# Design review: a helical minibinder against a Nudix hydrolase domain

## The starting design

The starting design was an 82-residue minibinder set against a Nudix hydrolase domain-containing protein from unclassified Phycisphaerae. Every structure and outcome here was computed, and no affinity was measured.

Target sequence: MQTPVREGVVIVVVRDSRFLVIRRAAGILAGGAWCFVGGAIESGESQPAAAAREFHEEIGGRIRPIRKVWESCPSPTLKLHWWLAELNGEALRANPAEVAEFRWCTADEIERLEGLLPGNREFLTLLAQGELTL

Starting binder sequence: KVEEKYEELKEFMEKVMKEFGPNLTKDEKKELLSKLYEVINFFPDFDIDEIYEFLKVTAEYFVEQLEKKRKKKKKKKKRRRR

The two are predicted to dock like this:
């Protein structure tokens, strides 16, 4: 029997040429790793709804999803939909069960972070090469 | 609950690395481990009956793509020397 494909969203928020990234909480798997905010799409949930829900669950703010900018497949079992979004001006508050901290970083700063997940690095490379536009 | 799932997942990760890792360099093992974590990051609940299969499929795919890249690089090196 074939393993089913799961789908997720990754949320790209940009402010003043900086991206919002999070460091995963120490007590969860891959704790301490850096990544963009993201999570699984739930049954019956649209991609923009999943993006807004995951963002709020992890760091407390509200976003307006703008458009999908990329699709990635880290494995045959996982498809990720990358969405550009903007903050609605609300204060952010990391959920300490999942997020140890968040940071606004330039692409160069993100590439120097220890433990950056590989799909996030690929995104930045494609963006720098002009193969993706925000 | 979370601690128990974490230990079980750690065992699965070790099994996958033991099965698929012996022919990988240190950097390649690091990359594989990171990809396994990336896949796990998108499972909001651990369904233990599924997670091992997802990890295995991911590792199999990684090794297959790596072997394709290794063959491509060896071909290019031979051509440049001529």
């Amino acid at each position: 029997m074939q393993t089913p494909v799961r789908e997720g969203v990754v949320i790209v928020v940009v402010r003043d040429s900086r991206f919002l990234v999070i460091r995963r909480a120490a007590g969860i798997l891959a704790g301490g790793a850096w990544c963009f905010v993201g999570g699984a799409i739930e049954s019956g949930e649209s991609q923009p709804a999943a993006a807004a829900r995951e963002f709020h669950e992890e760091i407390g703010g509200r976003i307006r999803p703008i458009r999908k900018v990329w699709e990635s497949c880290p494995s045959p079992t996982l498809k990720l939909h990358w969405w550009l979004a903007e903050l609605n001006g609300e204060a952010l508050r990391a959920n300490p069960a999942e997020v140890a901290e968040f940071r606004w970083c330039t692409a160069d700063e993100i590439e120097r972070l220890e433990g950056l997940l590989p799909g996030n690095r690929e995104f930045l490379t494609l963006l720098a090469q002009g193969e993706l536009t925000l | 609950k979370v601690e128990e799932k974490y230990e079980e997942l750690k065992e699965f990760m070790e099994k996958v690395m033991k099965e698929f890792g012996p022919n990988l360099t240190k950097d390649e093992k690091k990359e594989l481990l990171s990809k396994l974590y990336e896949v796990i990051n998108f499972f909001p609940d651990f369904d233990i009956d599924e997670i091992y299969e997802f990890l295995k499929v991911t590792a199999e795919y990684f090794v297959e793509q790596l072997e394709k890249k290794r063959k491509k690089k060896k071909k290019k090196k031979k051509r440049r020397r001529r």

The binder's helix 2 ran from target P118 to a strand surface around target G8, G39, L78 and L80, where binder F42 sat. Helix 1 touched target I28 and L29, and helix 3 lay along the target's S75–T77 loop. Each design below was made from the best design so far and compared with it.

## V39F and F42T

The V39F/F42T mutant was predicted to bind far less avidly than the starting design, which was retained. In helix 2, V39 had only grazed target S75, T77 and L78, while F42 covered the strand surface. The mutant could not be placed with confidence. Added bulk at 39, the lost ring at 42, or both may have been responsible.

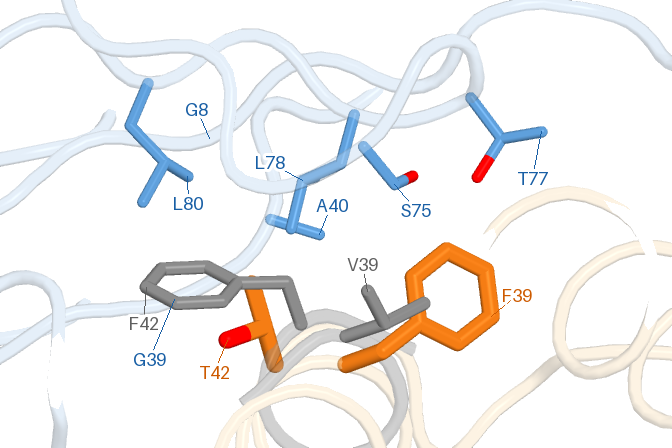
V39F and F42T laid onto the earlier pose near target G8, G39, L78 and L80, with old side chains gray, new ones orange and target residues blue. Here and below, any dashes link polar atoms that lie close in one sampled model; a bond that most other predictions lack is treated as absent in the text.

## L9V and E53K

What L9V and E53K did, in the prediction, was reduce binding, and neither was kept. L9 in helix 1 had rested on target L29, and E53 in helix 3 had just brushed target T3. No reliable pose emerged, so the shorter side chain and the charge reversal could not be judged separately.

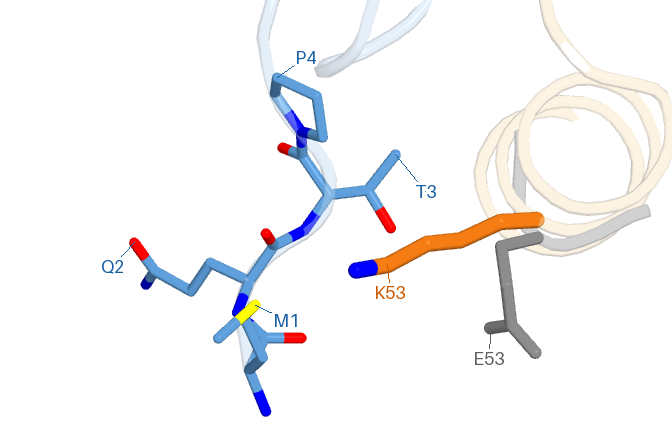
E53K laid onto the earlier pose beside target M1, Q2, T3 and P4.

## K35R and N41V

K35R and N41V together were predicted to enhance affinity, and both were carried forward. In helix 2, arginine kept lysine's contact with target P118 and also reached target P74. Valine gave up asparagine's hydrogen bond to target R24 but still lay against that residue. The longer reach at 35 or the less polar surface at 41 could have helped.

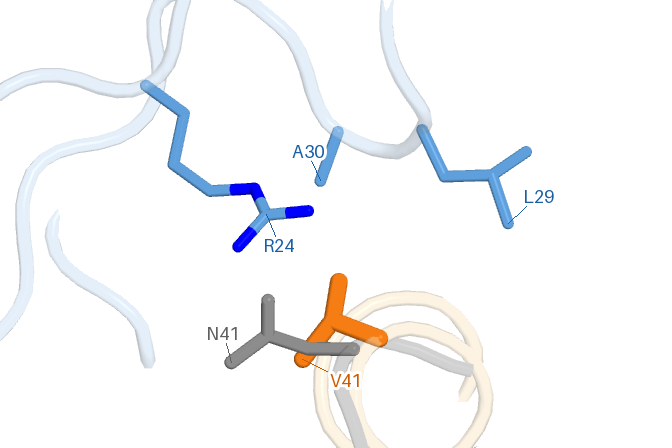
N41V beside target R24, L29 and A30.

## E31L and S34M

With E31L and S34M, modelled binding appeared greatly enhanced, making this the best design so far. Both sat in helix 2. E31 had made no lasting contact, whereas leucine settled on target P118. S34 had touched only P118, while methionine extended to target G115 and L117 as well. Binder V39 also closed on target P74 and S75, although R35 left P118. Covering a nonpolar patch with nonpolar side chains was the likely benefit, but the credit belonged to the pair.

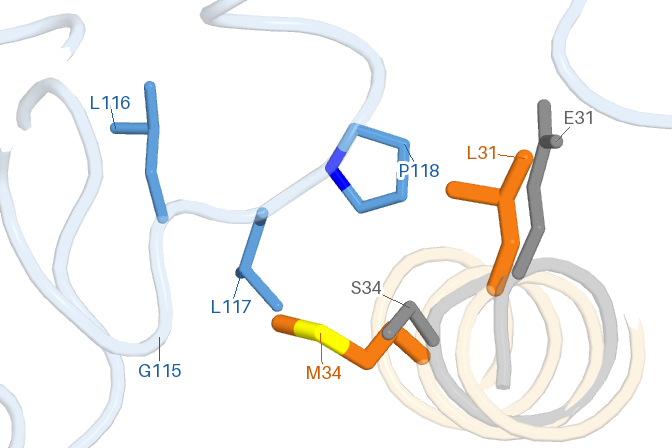
E31L and S34M beside target G115, L116, L117 and P118.

## F42L and V57A

Carrying F42L and V57A, the binder was expected to bind far less readily, and both were dropped. F42 had covered target G8, G39, L78 and L80, with a backbone hydrogen bond to target R6. Leucine kept only L80. In helix 3, alanine lost valine's packing on target P76 and scarcely reached T77. Glycines leave room for a flat ring, which leucine probably filled poorly, though either truncation could have mattered.

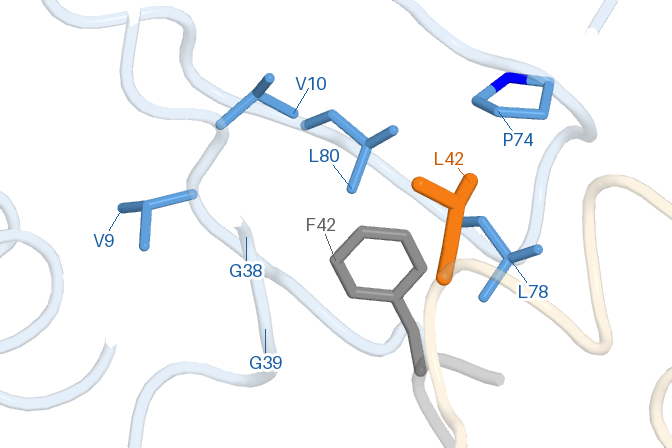
F42L among target V10, G38, G39, L78 and L80.

## Y37L

Engineered into the best design so far, Y37L loosened predicted binding and was not kept. The helix 2 tyrosine had lain against target A30, which leucine hardly reached. Binder F43 and F54 also lost touch with target V5. The ring's length and breadth seemed useful against this loop.

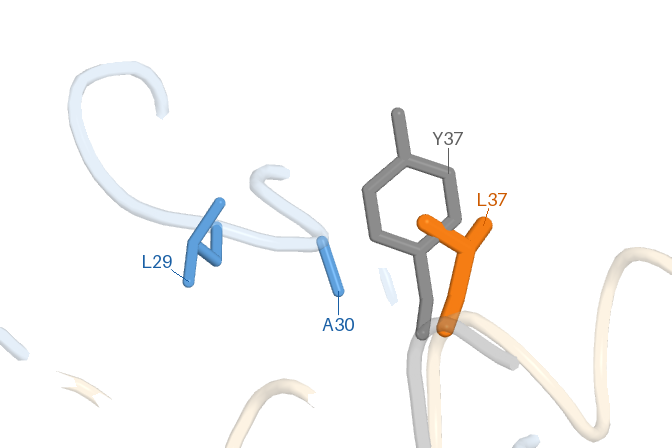
Y37L beside target L29 and A30.

## L9G

The L9G mutant was predicted to bind less avidly and was set aside. Glycine removed the side chain that met target L29, and the contacts with target V5 again slipped. Glycine also favors helices poorly, so the cost may have included a less stable helix 1.

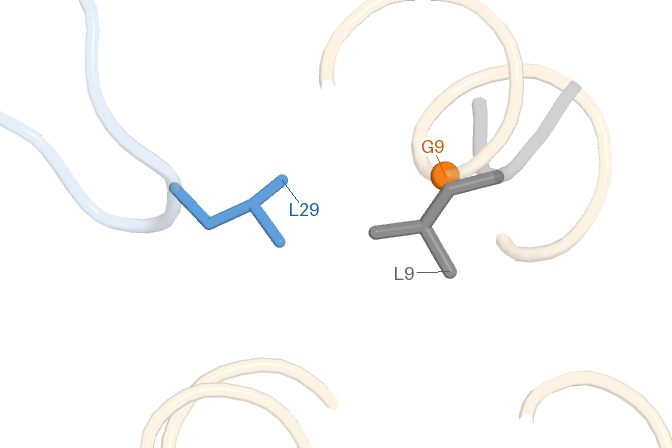
L9G beside target L29.

## L9F

L9F also reduced computed binding, so leucine stayed. Phenylalanine still touched target L29, although binder F43 and F54 lost target V5. Merely reaching L29 was evidently not enough. With the glycine and valine designs, this suggested that leucine's size and shape suited the position.

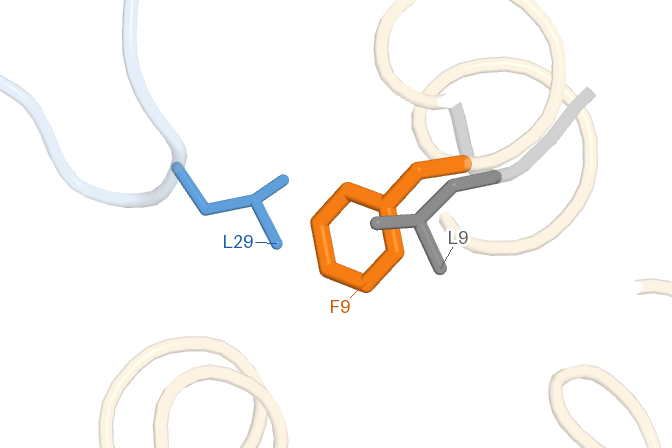
L9F beside target L29.

## R35H and Y37R

The prediction for R35H with Y37R was strongly affinity-reducing, and the pair was discarded. R35 had packed against target P74 and formed a salt bridge with target E122. Histidine, shorter and mostly uncharged, touched target P118 instead. Arginine at 37 kept target A30 and added a hydrogen bond to the backbone of target G31, while binder L31 and V39 lost packing. The broken salt bridge was a plausible cause, though it was not isolated.

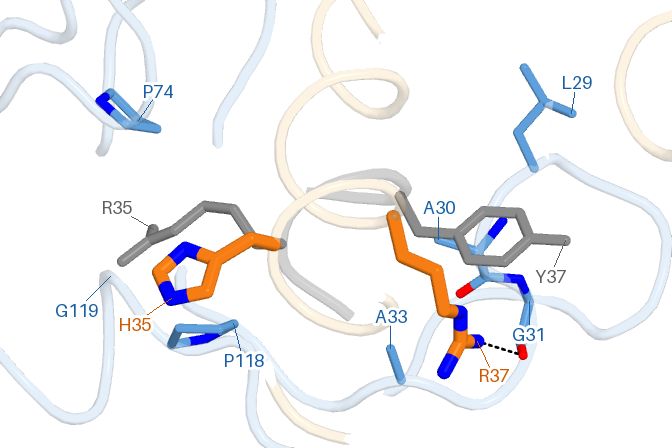
R35H and Y37R near target A30, G31, P74 and P118.

## Y6V

In the presence of Y6V, predicted binding appeared diminished, and tyrosine was retained. From helix 1, its ring had reached target I28 and L29, while valine held no stable contact. Binder F42 also lost its backbone hydrogen bond to target R6, suggesting that the shorter side chain let the binder shift.

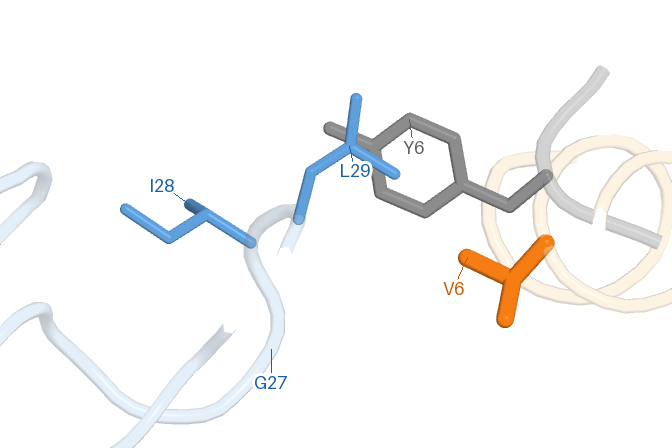
Y6V beside target G27, I28 and L29.

## Y6F and F42N

With Y6F and F42N, the binder was modelled as binding far less readily, so neither went forward. Phenylalanine at 6 kept target L29 but lost I28. Asparagine at 42 retained only target L78 of the surface the ring had covered. A small polar group on that nonpolar surface seemed the likelier problem, although the two mutations were not separated.

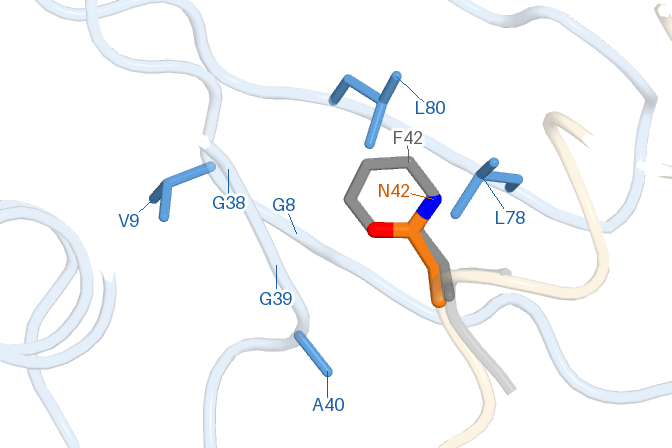
F42N among target G8, G39, L78 and L80.

## R35D

Introduced alone, R35D sharply loosened predicted binding and was rejected. Aspartate lost both target P74 and the salt bridge to target E122, and only skimmed P118. Neighboring binder residues L31, M34 and E38 each lost packing too. A short acidic side chain probably supplied neither the reach nor the charge that suited this site.

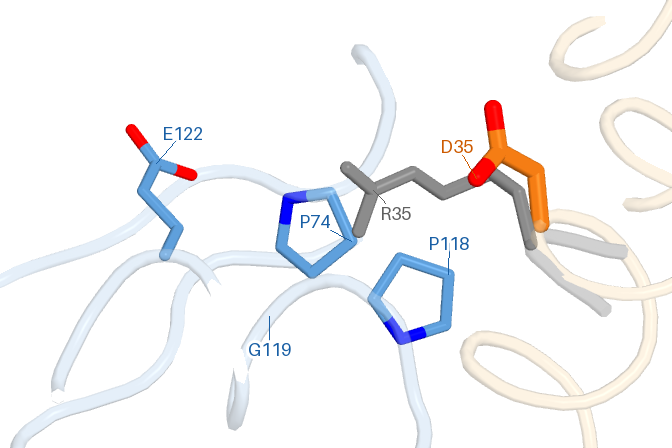
R35D near target P74, P118, G119 and E122.

## T58Y

The T58Y mutant was expected to bind far less avidly, and threonine stayed. T58 in helix 3 had both packed against target S75 and hydrogen-bonded to it. With tyrosine, no dependable pose was found. The ring may have been too large for such a close approach to the loop.

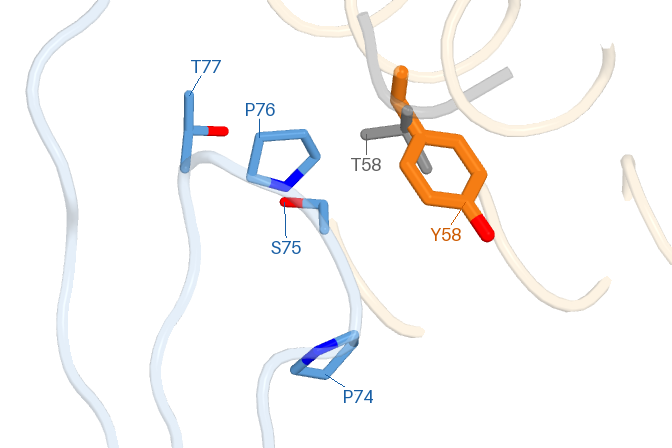
T58Y beside target P74, S75, P76 and T77.

## R35K

What R35K did was greatly reduce modelled binding, so arginine remained. Lysine, the starting residue, kept the positive charge but rested on target P118, without the P74 contact or the E122 salt bridge. Charge alone therefore seemed insufficient. Arginine's longer reach and flat guanidinium group probably let it engage both partners, which would also fit the histidine and aspartate results.

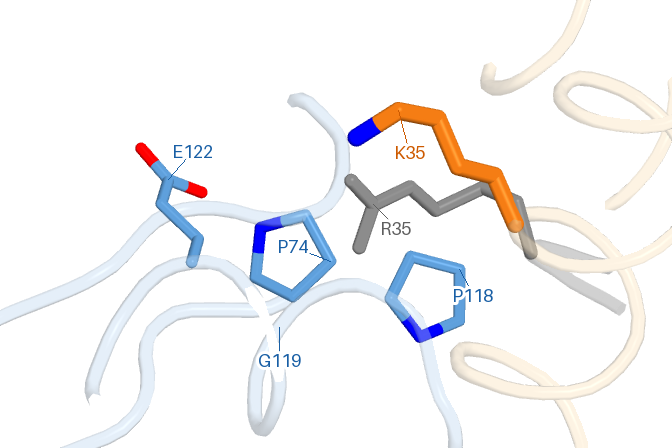
R35K near target P74, P118, G119 and E122.

## M34Y and E38N

M34Y with E38N was computed to be strongly affinity-reducing and was not adopted. Tyrosine kept only target P118, losing methionine's contacts with G115 and L117. E38, also in helix 2, had lain on target L117 and P118 and hydrogen-bonded to the G119 backbone, but asparagine made only glancing contacts. Binder R35 lost its salt bridge as well. A stiffer side chain at 34 or a shorter one at 38 could have unsettled this patch.

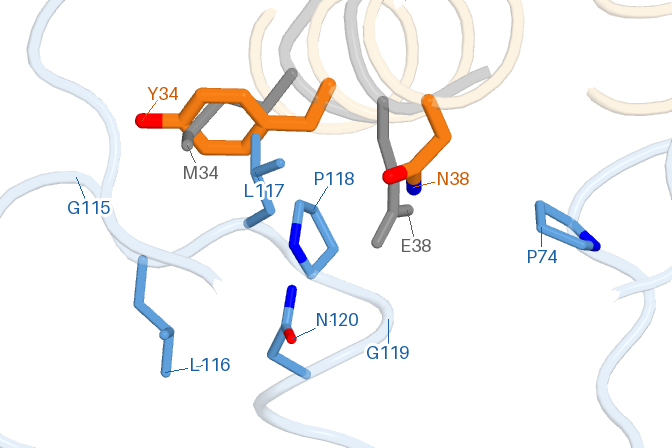
M34Y and E38N near target G115, L117, P118 and G119.

## E38Y and F43Y

With E38Y and F43Y, predicted binding appeared greatly diminished, and both were dropped. Tyrosine at 38 spread onto target P74 and L80 but lost the hydrogen bond to target G119. In the loop after helix 2, tyrosine at 43 kept target R6 while losing V5 and T77. The R35 salt bridge also disappeared. The broader packing at 38 apparently could not offset these losses.

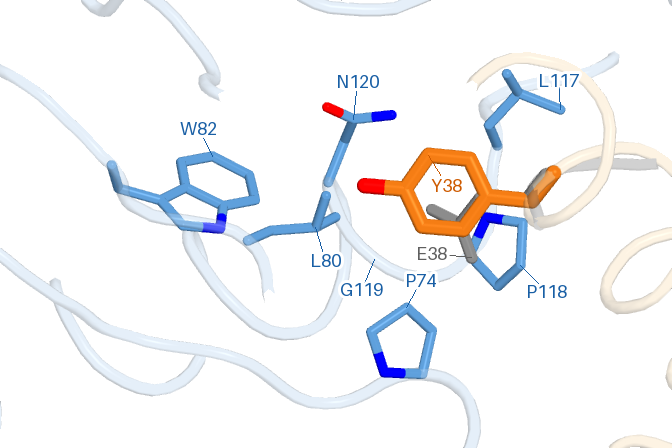
E38Y among target P74, L80, L117, P118 and G119.

## F54I

Carrying F54I, the binder was predicted to bind more readily, and it became the best design so far. F54 in helix 3 had rested on target V5 and T77, whereas isoleucine only grazed T77. However, binder F43 gained target L78 and binder F46 gained target V5. Removing the ring may have let these loop residues settle, since the contacts at 54 itself did not explain the gain.

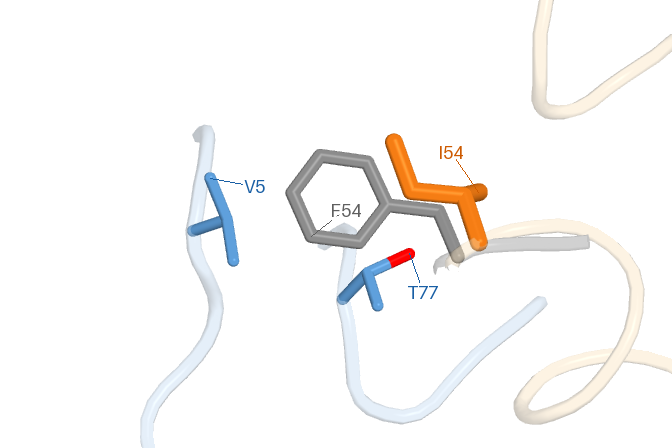
F54I beside target V5 and T77.

## V39M and D45Y

Engineered into the best design so far, V39M and D45Y greatly loosened computed binding and were not kept. Methionine retained target S75 and L78 but lost valine's contact with P74. In the binder's loop, D45 had formed a salt bridge with target R6, while tyrosine found no lasting partner. The lost charge pair and the longer side chain at 39 were both plausible causes.

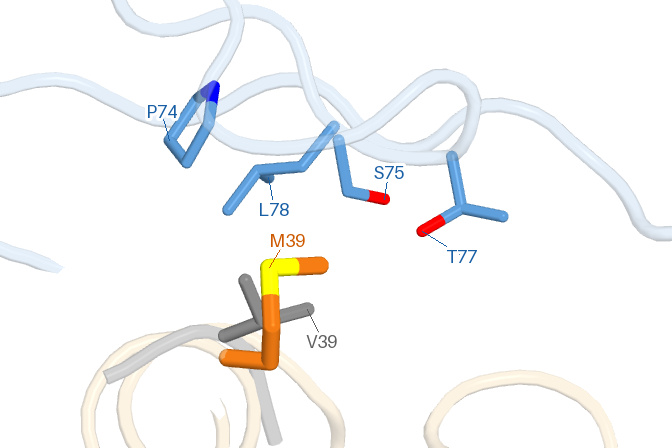
V39M beside target P74, S75, T77 and L78.

## Y6V and F46K

The Y6V/F46K mutant was predicted to bind about as well as the best design so far, which stayed in place. By now Y6 had no persistent target contact, nor did valine, which may explain why a previously costly mutation was tolerated. In the loop, lysine gave up F46's contact with target V5 and brought a positive charge near target R6. The contacts did not explain why this carried no clear penalty.

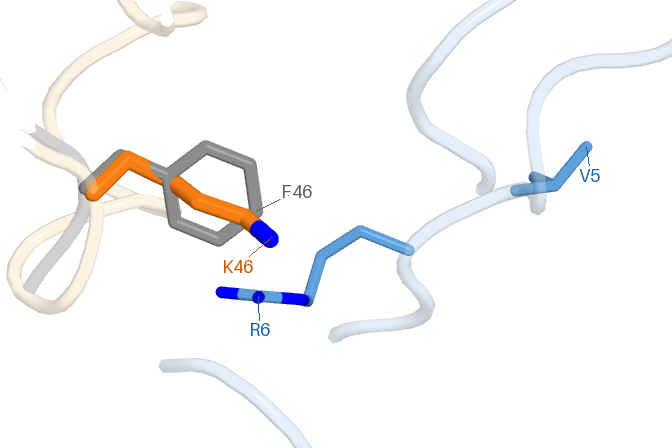
F46K beside target V5 and R6.

## The final design and what the target favors

The best design overall carried E31L, S34M, K35R, N41V and F54I. It had a confidently modelled interface and was predicted to bind far better than the start.

Final binder sequence: KVEEKYEELKEFMEKVMKEFGPNLTKDEKKLLLMRLYEVIVFFPDFDIDEIYEILKVTAEYFVEQLEKKRKKKKKKKKRRRR

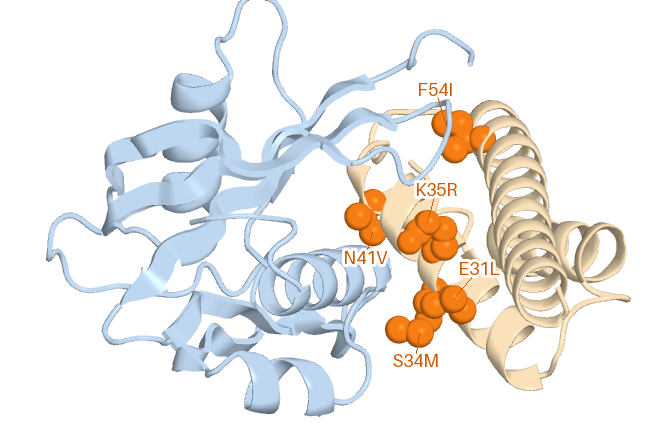
The whole final complex, with the target pale blue, the binder pale orange and side chains that differ from the start as orange spheres.

The predictions favor an interface carried by helix 2 and the following loop. The target's G115–P118 patch suits nonpolar side chains, supplied by binder L31 and M34 together. Position 35 favors arginine specifically, spanning target P74 and E122. Binder F42 covers the glycine-rich strand surface, E38 bonds to the target G119 backbone, compact V39 fits against target P74, S75 and L78, and D45 pairs with target R6. Every replacement of these last four fared far worse, though always alongside another mutation.

Around that core, the predictions favor tyrosine at 37 against target A30, leucine at 9, a small hydrogen-bonding side chain at 58 against target S75, and isoleucine over phenylalanine at 54. They argue against lysine or aspartate at 35, a bulky ring at 58, and, less directly, smaller or polar residues at 42.